Shaping a nanobody against a DprA winged helix domain

The target is a DprA winged helix domain-containing protein from the Terrabacteria group, possibly just one domain of it. The site is mostly helical, with neighboring strands and loops, and mixes hydrophobic side chains with several acidic ones.

The target sequence is: MKLPNKVITYKESLLAKFPIVLAILKDQEIAVDLLYKKMKSKVDDIGEFMEIMDCLYALGKIELDVKKGVIRYVA

The starting nanobody, numbered sequentially rather than by an antibody scheme, is: QWQLVESGGGLVQAGGSLRLSCTASGFTFSSYSFGWYRQTAGNEREWVAFIFRGVVAIYADSVKGRFTISRDNAKNTVYLQMNSLKPEDTAVYYCAAKRTGYHGTSWGQGTPVTVSS

The two are predicted to dock like this:
């Protein structure tokens, strides 16, 4: 029976994917497009990926290096 | 009340260029991330380009190097500069806006682009 997805909110479903992104970022700075390529199989589409990135940015867990075009983990 | 309005579509020969515009009104432009999608008949909308926080652009592989997304905050406008157009780029192009933490995407009406061979 696959009921857990029916009882969780969209935000809770999104939150479940945050550790996947952060695990990639703990060991490396990475360009946003390469990070998306690594996440392609884990997210429904680019919109979901961008929302995860927006949430992590708003929480202060990642930062954006505009000059290098990379995302970096913030401990 | 918010609104996204696309313009700049039309008919162009292969190898040509077009610049699409998407003007946003009725919401705080800086609070949104913007993207361009396209759709051919009988298919799902396909992502083309996205601009993260107004500063970092990301592109689908099929358009990388040919298309450029940008934004002009003074005009509340997002652009898609399309160069080296191919017949495969023929589609209706939609502007999309997404607000952090909210479910769903706000869509414009679409602007049709036809690339003849």
């Amino acid at each position: 029976m696959k009921l857990p997805n029916k009882v969780i909110t969209y935000k809770e479903s999104l939150l479940a994917k945050f550790p996947i992104v952060l695990a990639i970022l703990k060991d490396q700075e990475i360009a946003v497009d390469l990070l998306y390529k690594k996440m392609k199989s884990k997210v429904d589409d680019i919109g979901e990926f961008m929302e995860i990135m927006d949430c992590l940015y708003a929480l202060g867990k990642i930062e954006l290096d505009v000059k290098k075009g990379v995302i970096r983990y913030v401990a | 009340q918010w609104q996204l309005v696309e313009s700049g579509g039309g008919l162009v020969q292969a190898g040509g260029s077009l610049r699409l515009s998407c003007t946003a009104s009725g919401f705080t432009f800086s609070s949104y991330s913007f993207g361009w999608y396209r759709q051919t008949a009988g298919n799902e909308r396909e992502w083309v380009a996205f601009i993260f926080r107004g500063v970092v652009a990301i592109y689908a592989d099929s358009v990388k190097g040919r298309f450029t997304i940008s934004r002009d905050n003074a005009k509340n406008t997002v652009y898609l500069q399309m160069n080296s157009l191919k017949p495969e780029d023929t589609a209706v192009y939609y502007c999309a806006a997404k607000r952090t933490g909210y479910h769903g995407t706000s869509w414009g009406q679409g602007t049709p682009v036809t690339v003849s061979s």

At the start, the binder's CDR2 residues Phe50, Phe52 and Ile58 gather around target Met50, while binder Arg53 forms a salt bridge with target Asp54. CDR1, CDR3 and the framework add further contacts. All structures and outcomes here are computed rather than measured, so real binding may differ.

What happens with F52M/R53E in CDR2 together with Y102N in CDR3? Predicted binding is reduced, and the start remains the running best. The model cannot place this candidate reliably. Plausibly, binder Glu53 repels target Asp54, and methionine covers target Met50 and Met53 less well than the ring does.

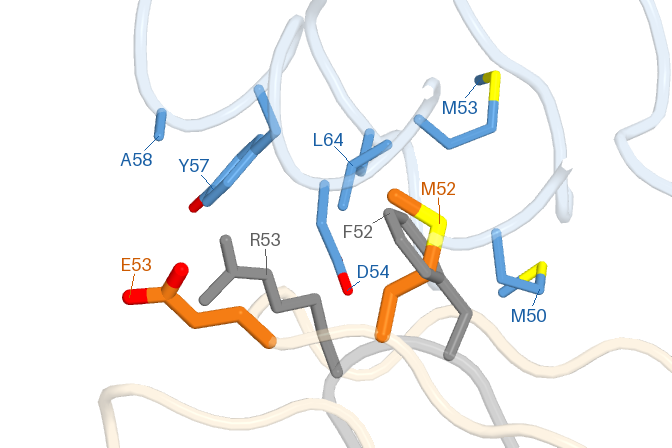
F52M/R53E near target Met50, Met53, Asp54 and Tyr57, with old side chains gray, new ones orange and target residues blue. These views use one predicted model apiece and draw its polar contacts as dashes; the text follows the consensus of the predictions, so the two can differ.

How does CDR2 take F50D/F52W/I58Y? This candidate ranks worse. All three original side chains touch target Met50, and their replacements have no dependable modelled arrangement. A charge against hydrophobic surface could be costly, as could crowding by larger rings.

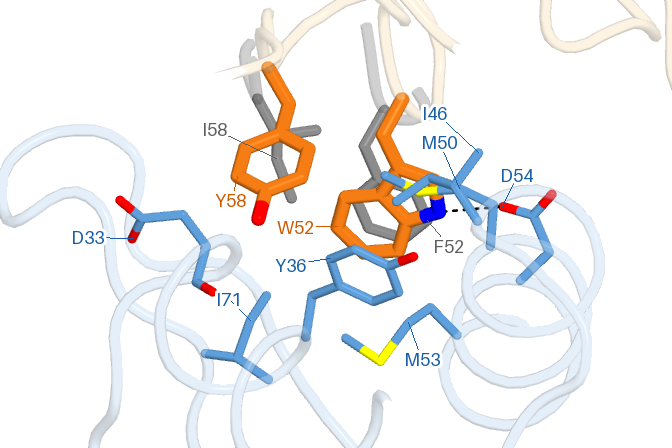
F52W/I58Y among target Tyr36, Ile46, Met50 and Met53.

What about S33D/V56L/H103R, one mutation in each CDR? Computed binding goes up, making this the running best. Binder Leu56 keeps target Leu64 and trades Val32 for Gly69, while binder Arg103 lies against target Tyr10 as histidine did. Binder Asp33 replaces a hydrogen bond to target Asp54 with a like charge nearby, and binder Ile58 loses target Met50. The larger leucine or the arginine's charge may outweigh these apparent costs, but no mutation is tested separately.

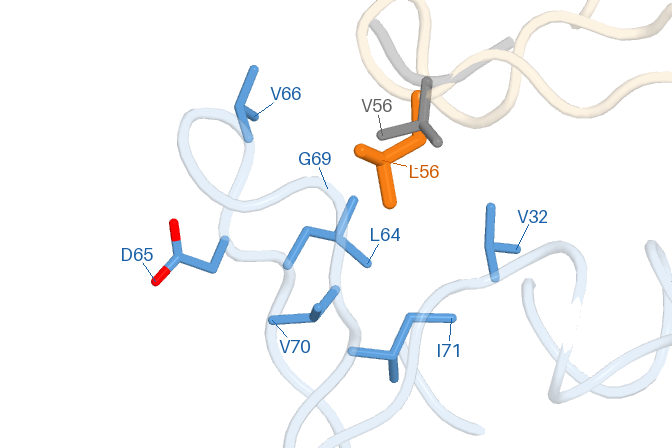
V56L beside target Val32, Leu64 and Gly69.

Where does R53I/V55M/I58L take CDR2? The candidate is inferior by the score. Binder Leu58 adds target Ile46 and Phe49, but binder Met55 only grazes target Val66, and binder Phe52 loses target Asp54 and Leu64. The new Ile53 touches target Asp54 without being able to form a salt bridge, probably part of the cost.

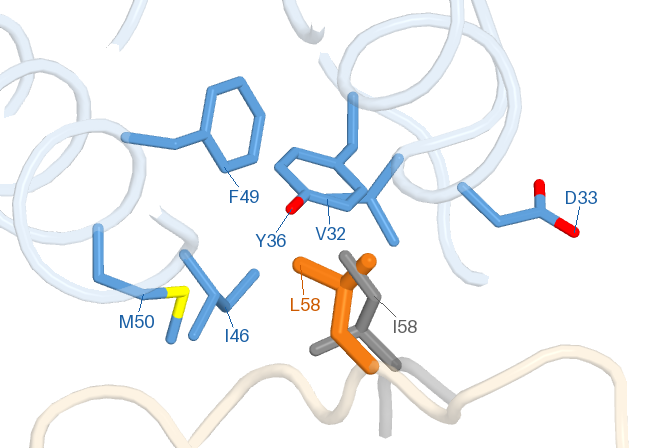
I58L with target Val32, Tyr36, Ile46 and Phe49.

Does D33N/V55G, in CDR1 and CDR2, change anything? Predicted binding is essentially unchanged, so the running best stays. Binder Asn33 removes the like charge near target Asp54, and binder Gly55 gives up most contact with target Val66. Elsewhere in the binder, Leu56 gains hydrophobic contacts while Arg53 loses some, so the effects may cancel.

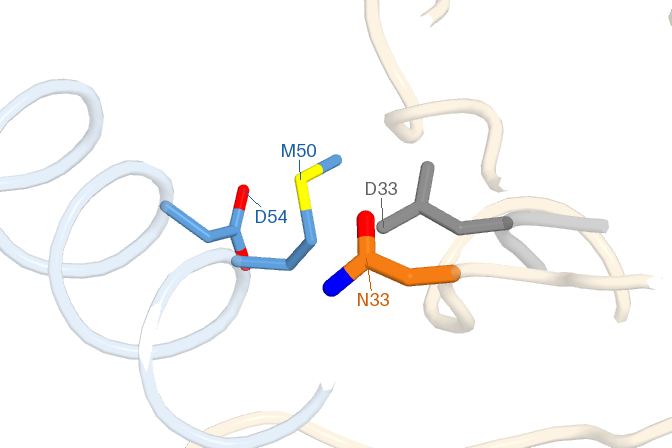
D33N near target Met50 and Asp54.

And D33N/A57Y/T100A, spread over the three CDRs? It ranks about the same and is not kept. Binder Asn33 now touches target Met50 and hydrogen-bonds to Asp54, which binder Ala100 contacts as threonine did. Binder Tyr57, like alanine, hardly reaches target Val32. Again, a candidate that relieves the like charge shows no net gain.

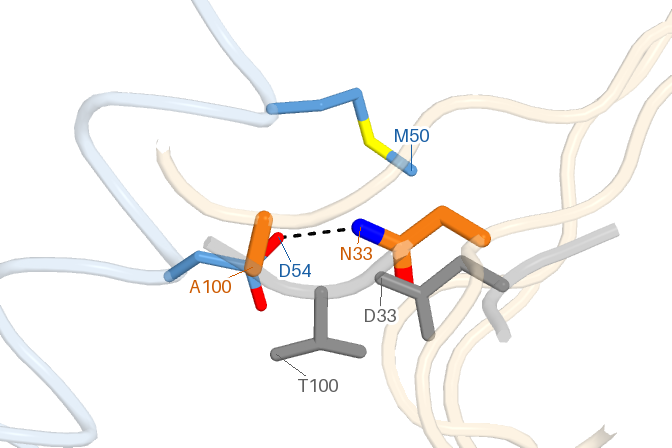
D33N/T100A with target Met50 and Asp54.

What follows from F50D/L56R/T100Y, in CDR2 and CDR3? By the model, this candidate is far less likely to bind, and its placement is uncertain. Charges replace the hydrophobic side chains that met target Met50 and Leu64, and a bulky ring replaces the threonine beside target Asp54. Both candidates carrying F50D fare worse, which suggests a penalty for burying that charge, though it never appears alone.

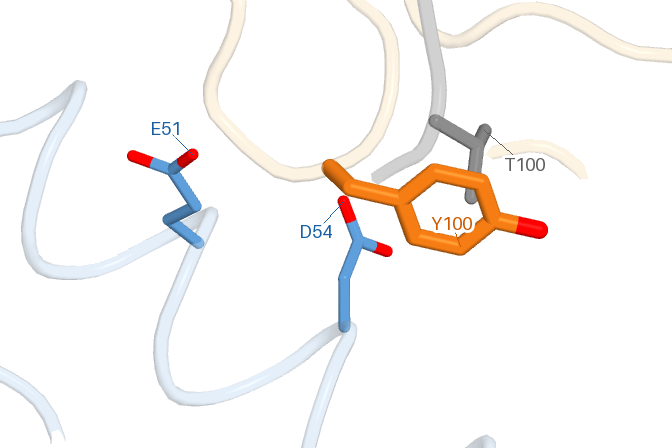
T100Y laid onto the earlier design's pose, near target Glu51 and Asp54.

How does A57T, in CDR2, fare on its own? Computed binding goes down. Alanine and threonine both only brush target Val32, so the contacts do not explain the loss.

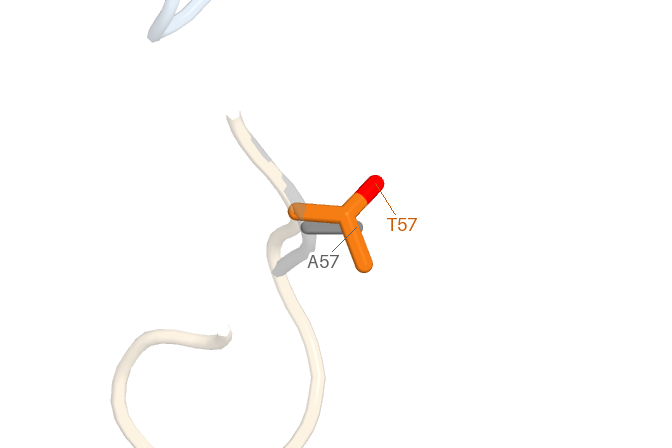
A57T, with no target residue close enough to draw.

What does the CDR2 mutation R53N do? It reduces predicted binding. Binder Asn53 still rests against target Tyr57 and Leu64, but the salt bridge to target Asp54 is gone, and contacts gained elsewhere do not compensate. Because the mutation comes alone, it is good evidence that arginine's charge matters here.

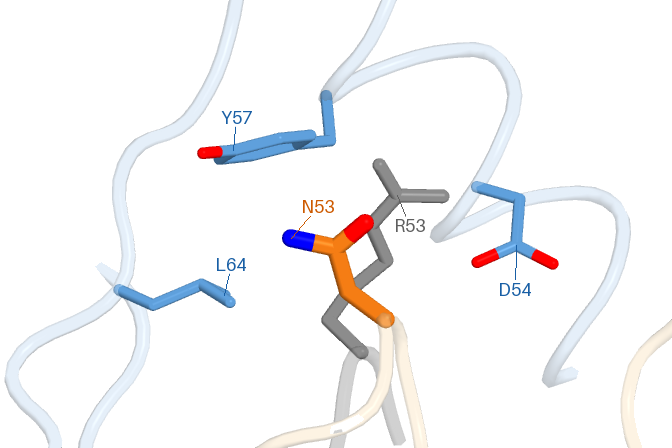
R53N beside target Asp54, Tyr57 and Leu64.

Suppose the mutations are V55G/K98R, in CDR2 and CDR3? Predicted binding is improved, and both are carried forward. Where lysine only skimmed the target, binder Arg98 lies against target Gly47, hydrogen-bonds to its backbone and forms a salt bridge with target Glu51. Binder Gly55 largely releases target Val66, which binder Leu56 picks up, and binder Arg53 leaves target Tyr57 and Leu64. Arginine's broad charged tip is an appealing explanation, but the glycine may contribute too.

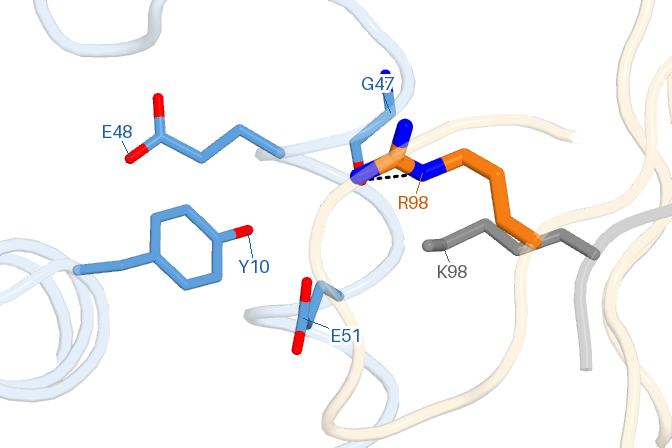
K98R with target Tyr10, Gly47, Glu48 and Glu51.

What comes of G54Q, in CDR2? The candidate ranks better and becomes the running best. Glycine made only a glancing contact with target Val66, whereas binder Gln54 settles against target Tyr57. This mutation earns the credit alone, probably by covering a ring that binder Arg53 no longer covers.

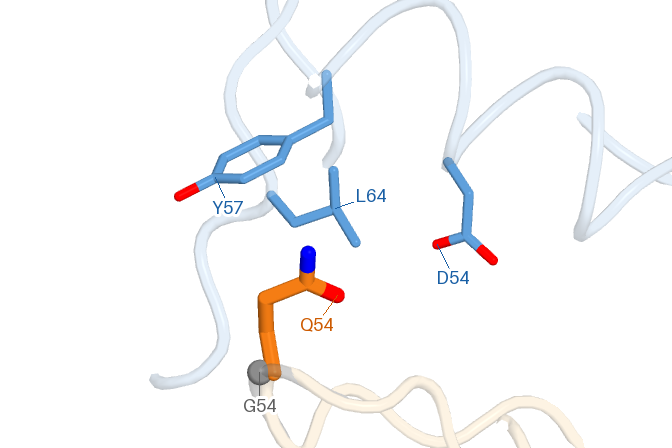
G54Q near target Asp54, Tyr57 and Leu64.

How does CDR3 respond to T100P/Y102G? Computed binding holds about level, and neither mutation is kept. Binder position 100 shifts from target Glu51 to Asp54, and binder Gly102 makes a backbone hydrogen bond to Glu51, which tyrosine hardly reached. Binder Arg98 gains salt bridges to both acids but leaves target Gly47. Such polar contacts compete with water, which may limit their worth.

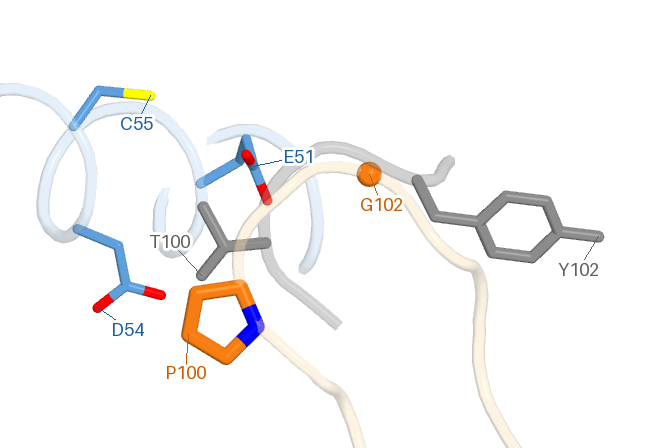
T100P/Y102G beside target Glu51, Asp54 and Cys55.

What is the effect of D33N/F52L/G55Y, in CDR1 and CDR2? The model finds this candidate less likely to bind. Binder Leu52 keeps target Met50 and Met53 but trades Leu64 for Asp54, while binder Tyr55 takes up Leu64. The binder's Asn33, Gln54 and Leu56 lose target Met50, Tyr57 and Val66, respectively. Removing one ring and adding another may disturb the loop's fit.

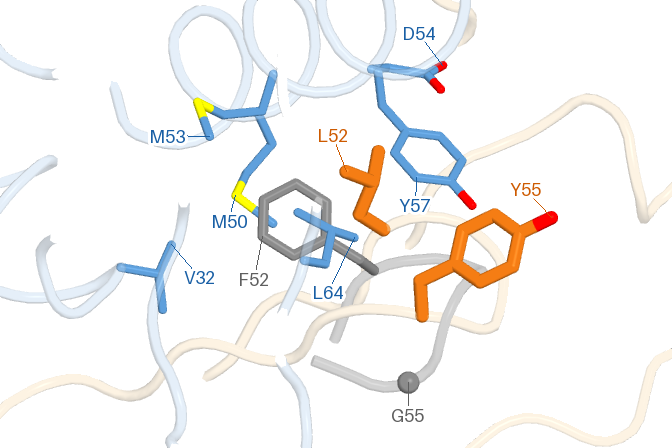
F52L/G55Y among target Met50, Met53, Tyr57 and Leu64.

What if CDR3 carries R103V? Predicted binding is about unchanged, and arginine stays. In the running best, binder Arg103 touches target Tyr10 and also forms a salt bridge with target Asp44. Valine keeps only the ring contact, so that bridge appears dispensable.

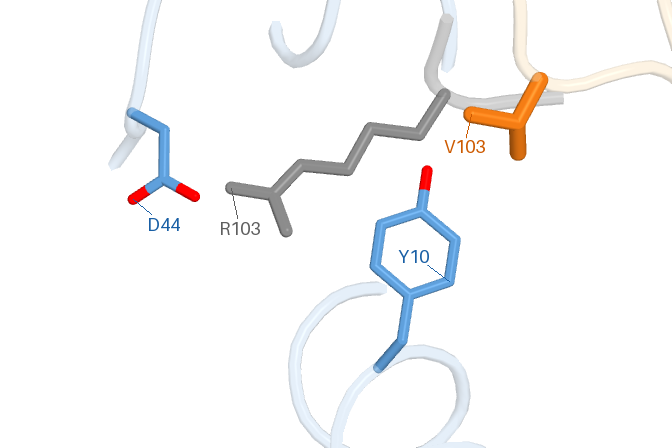
R103V with target Tyr10 and Asp44.

Where does F50Y/R103G, in CDR2 and CDR3, land? It roughly ties with the running best and is set aside. Binder Tyr50 covers target Ile46 and Met50 just as phenylalanine does, suggesting that either ring serves. Binder Gly103 loses target Asp44 and most contact with Tyr10, at no evident net cost.

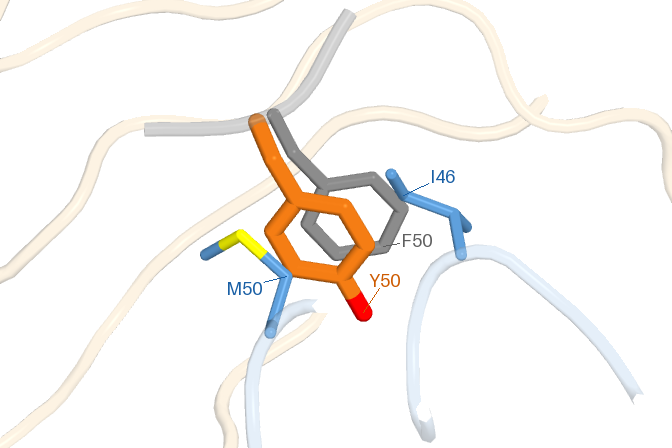
F50Y beside target Ile46 and Met50.

How about I58T/R98E/G101R, in the same two loops? Computed binding falls. Binder Thr58 keeps target Val32 and hydrogen-bonds to target Asp33, but abandons target Tyr36, Ile46 and Phe49. Binder positions 98 and 101, previously on target Gly47 and Glu51, hold no consistent contact. Both the lost hydrophobic cover and a new acid facing an acidic helix could be responsible.

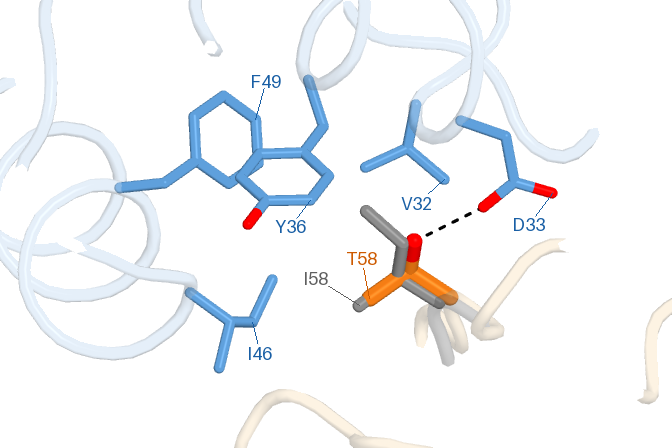
I58T with target Val32, Asp33, Tyr36, Ile46 and Phe49.

Does Y102M, in CDR3, move the ranking? It stays about where it is, and tyrosine is retained. Both side chains sit at the fringe of target Glu51, so there is probably little to gain or lose in this swap.

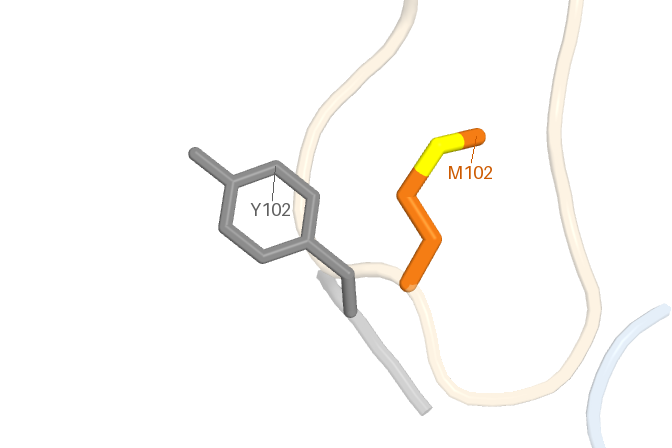
Y102M, with no target residue near enough to show.

What does the model make of R98H, in CDR3? Predicted binding is much the same, and the running best stands. In that design binder Arg98 rests on target Gly47 without its earlier salt bridge, and histidine makes the same contact. A firm positive charge therefore seems unnecessary here.

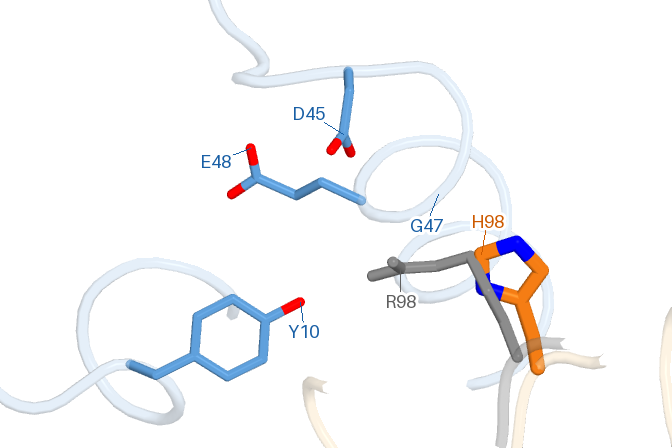
R98H near target Tyr10, Asp45, Gly47 and Glu48.

The best design overall carries S33D/G54Q/V55G/V56L/K98R/H103R. It ranks far better than the start, and its interface is predicted with confidence. Its sequence is: QWQLVESGGGLVQAGGSLRLSCTASGFTFSSYDFGWYRQTAGNEREWVAFIFRQGLAIYADSVKGRFTISRDNAKNTVYLQMNSLKPEDTAVYYCAARRTGYRGTSWGQGTPVTVSS

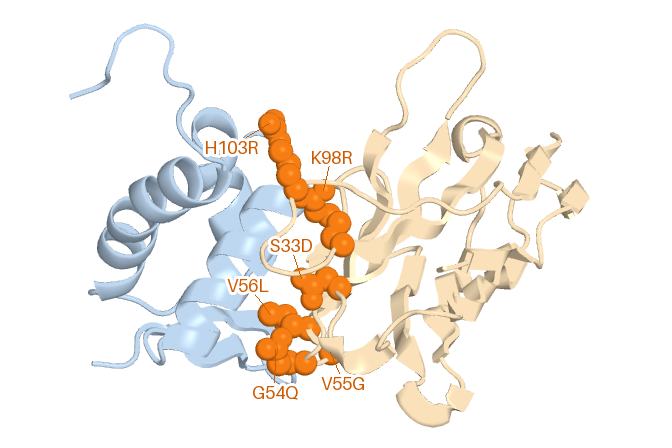
The final complex, with the target pale blue, the binder pale orange and side chains that differ from the start as orange spheres.

So what does this target want? The predictions favor a hydrophobic CDR2 face. That means aromatic rings at binder positions 50 and 52 over target Met50, leucine at 56 against target Val32, Leu64 and Val66, and isoleucine at 58 against target Tyr36, Ile46 and Phe49. Beside this face they favor binder Arg53 paired with target Asp54 and binder Gln54 on target Tyr57, each supported by a single mutation, with glycine sufficient at 55. In the binder's framework, Trp47 covers target Tyr36 and Ile46, while Asp61 and Lys64 pair with target Lys37 and Asp33, though no candidate tests these three.

The model is more permissive in CDR3, accepting arginine or histidine at 98 and varied side chains at 100, 102 and 103. It disfavors replacing binder Arg53 or putting threonine at binder position 57. Less certainly, since the mutations come in groups, it disfavors charges at binder positions 50 and 56, replacements for Phe52 or Ile58, and an acid at 98.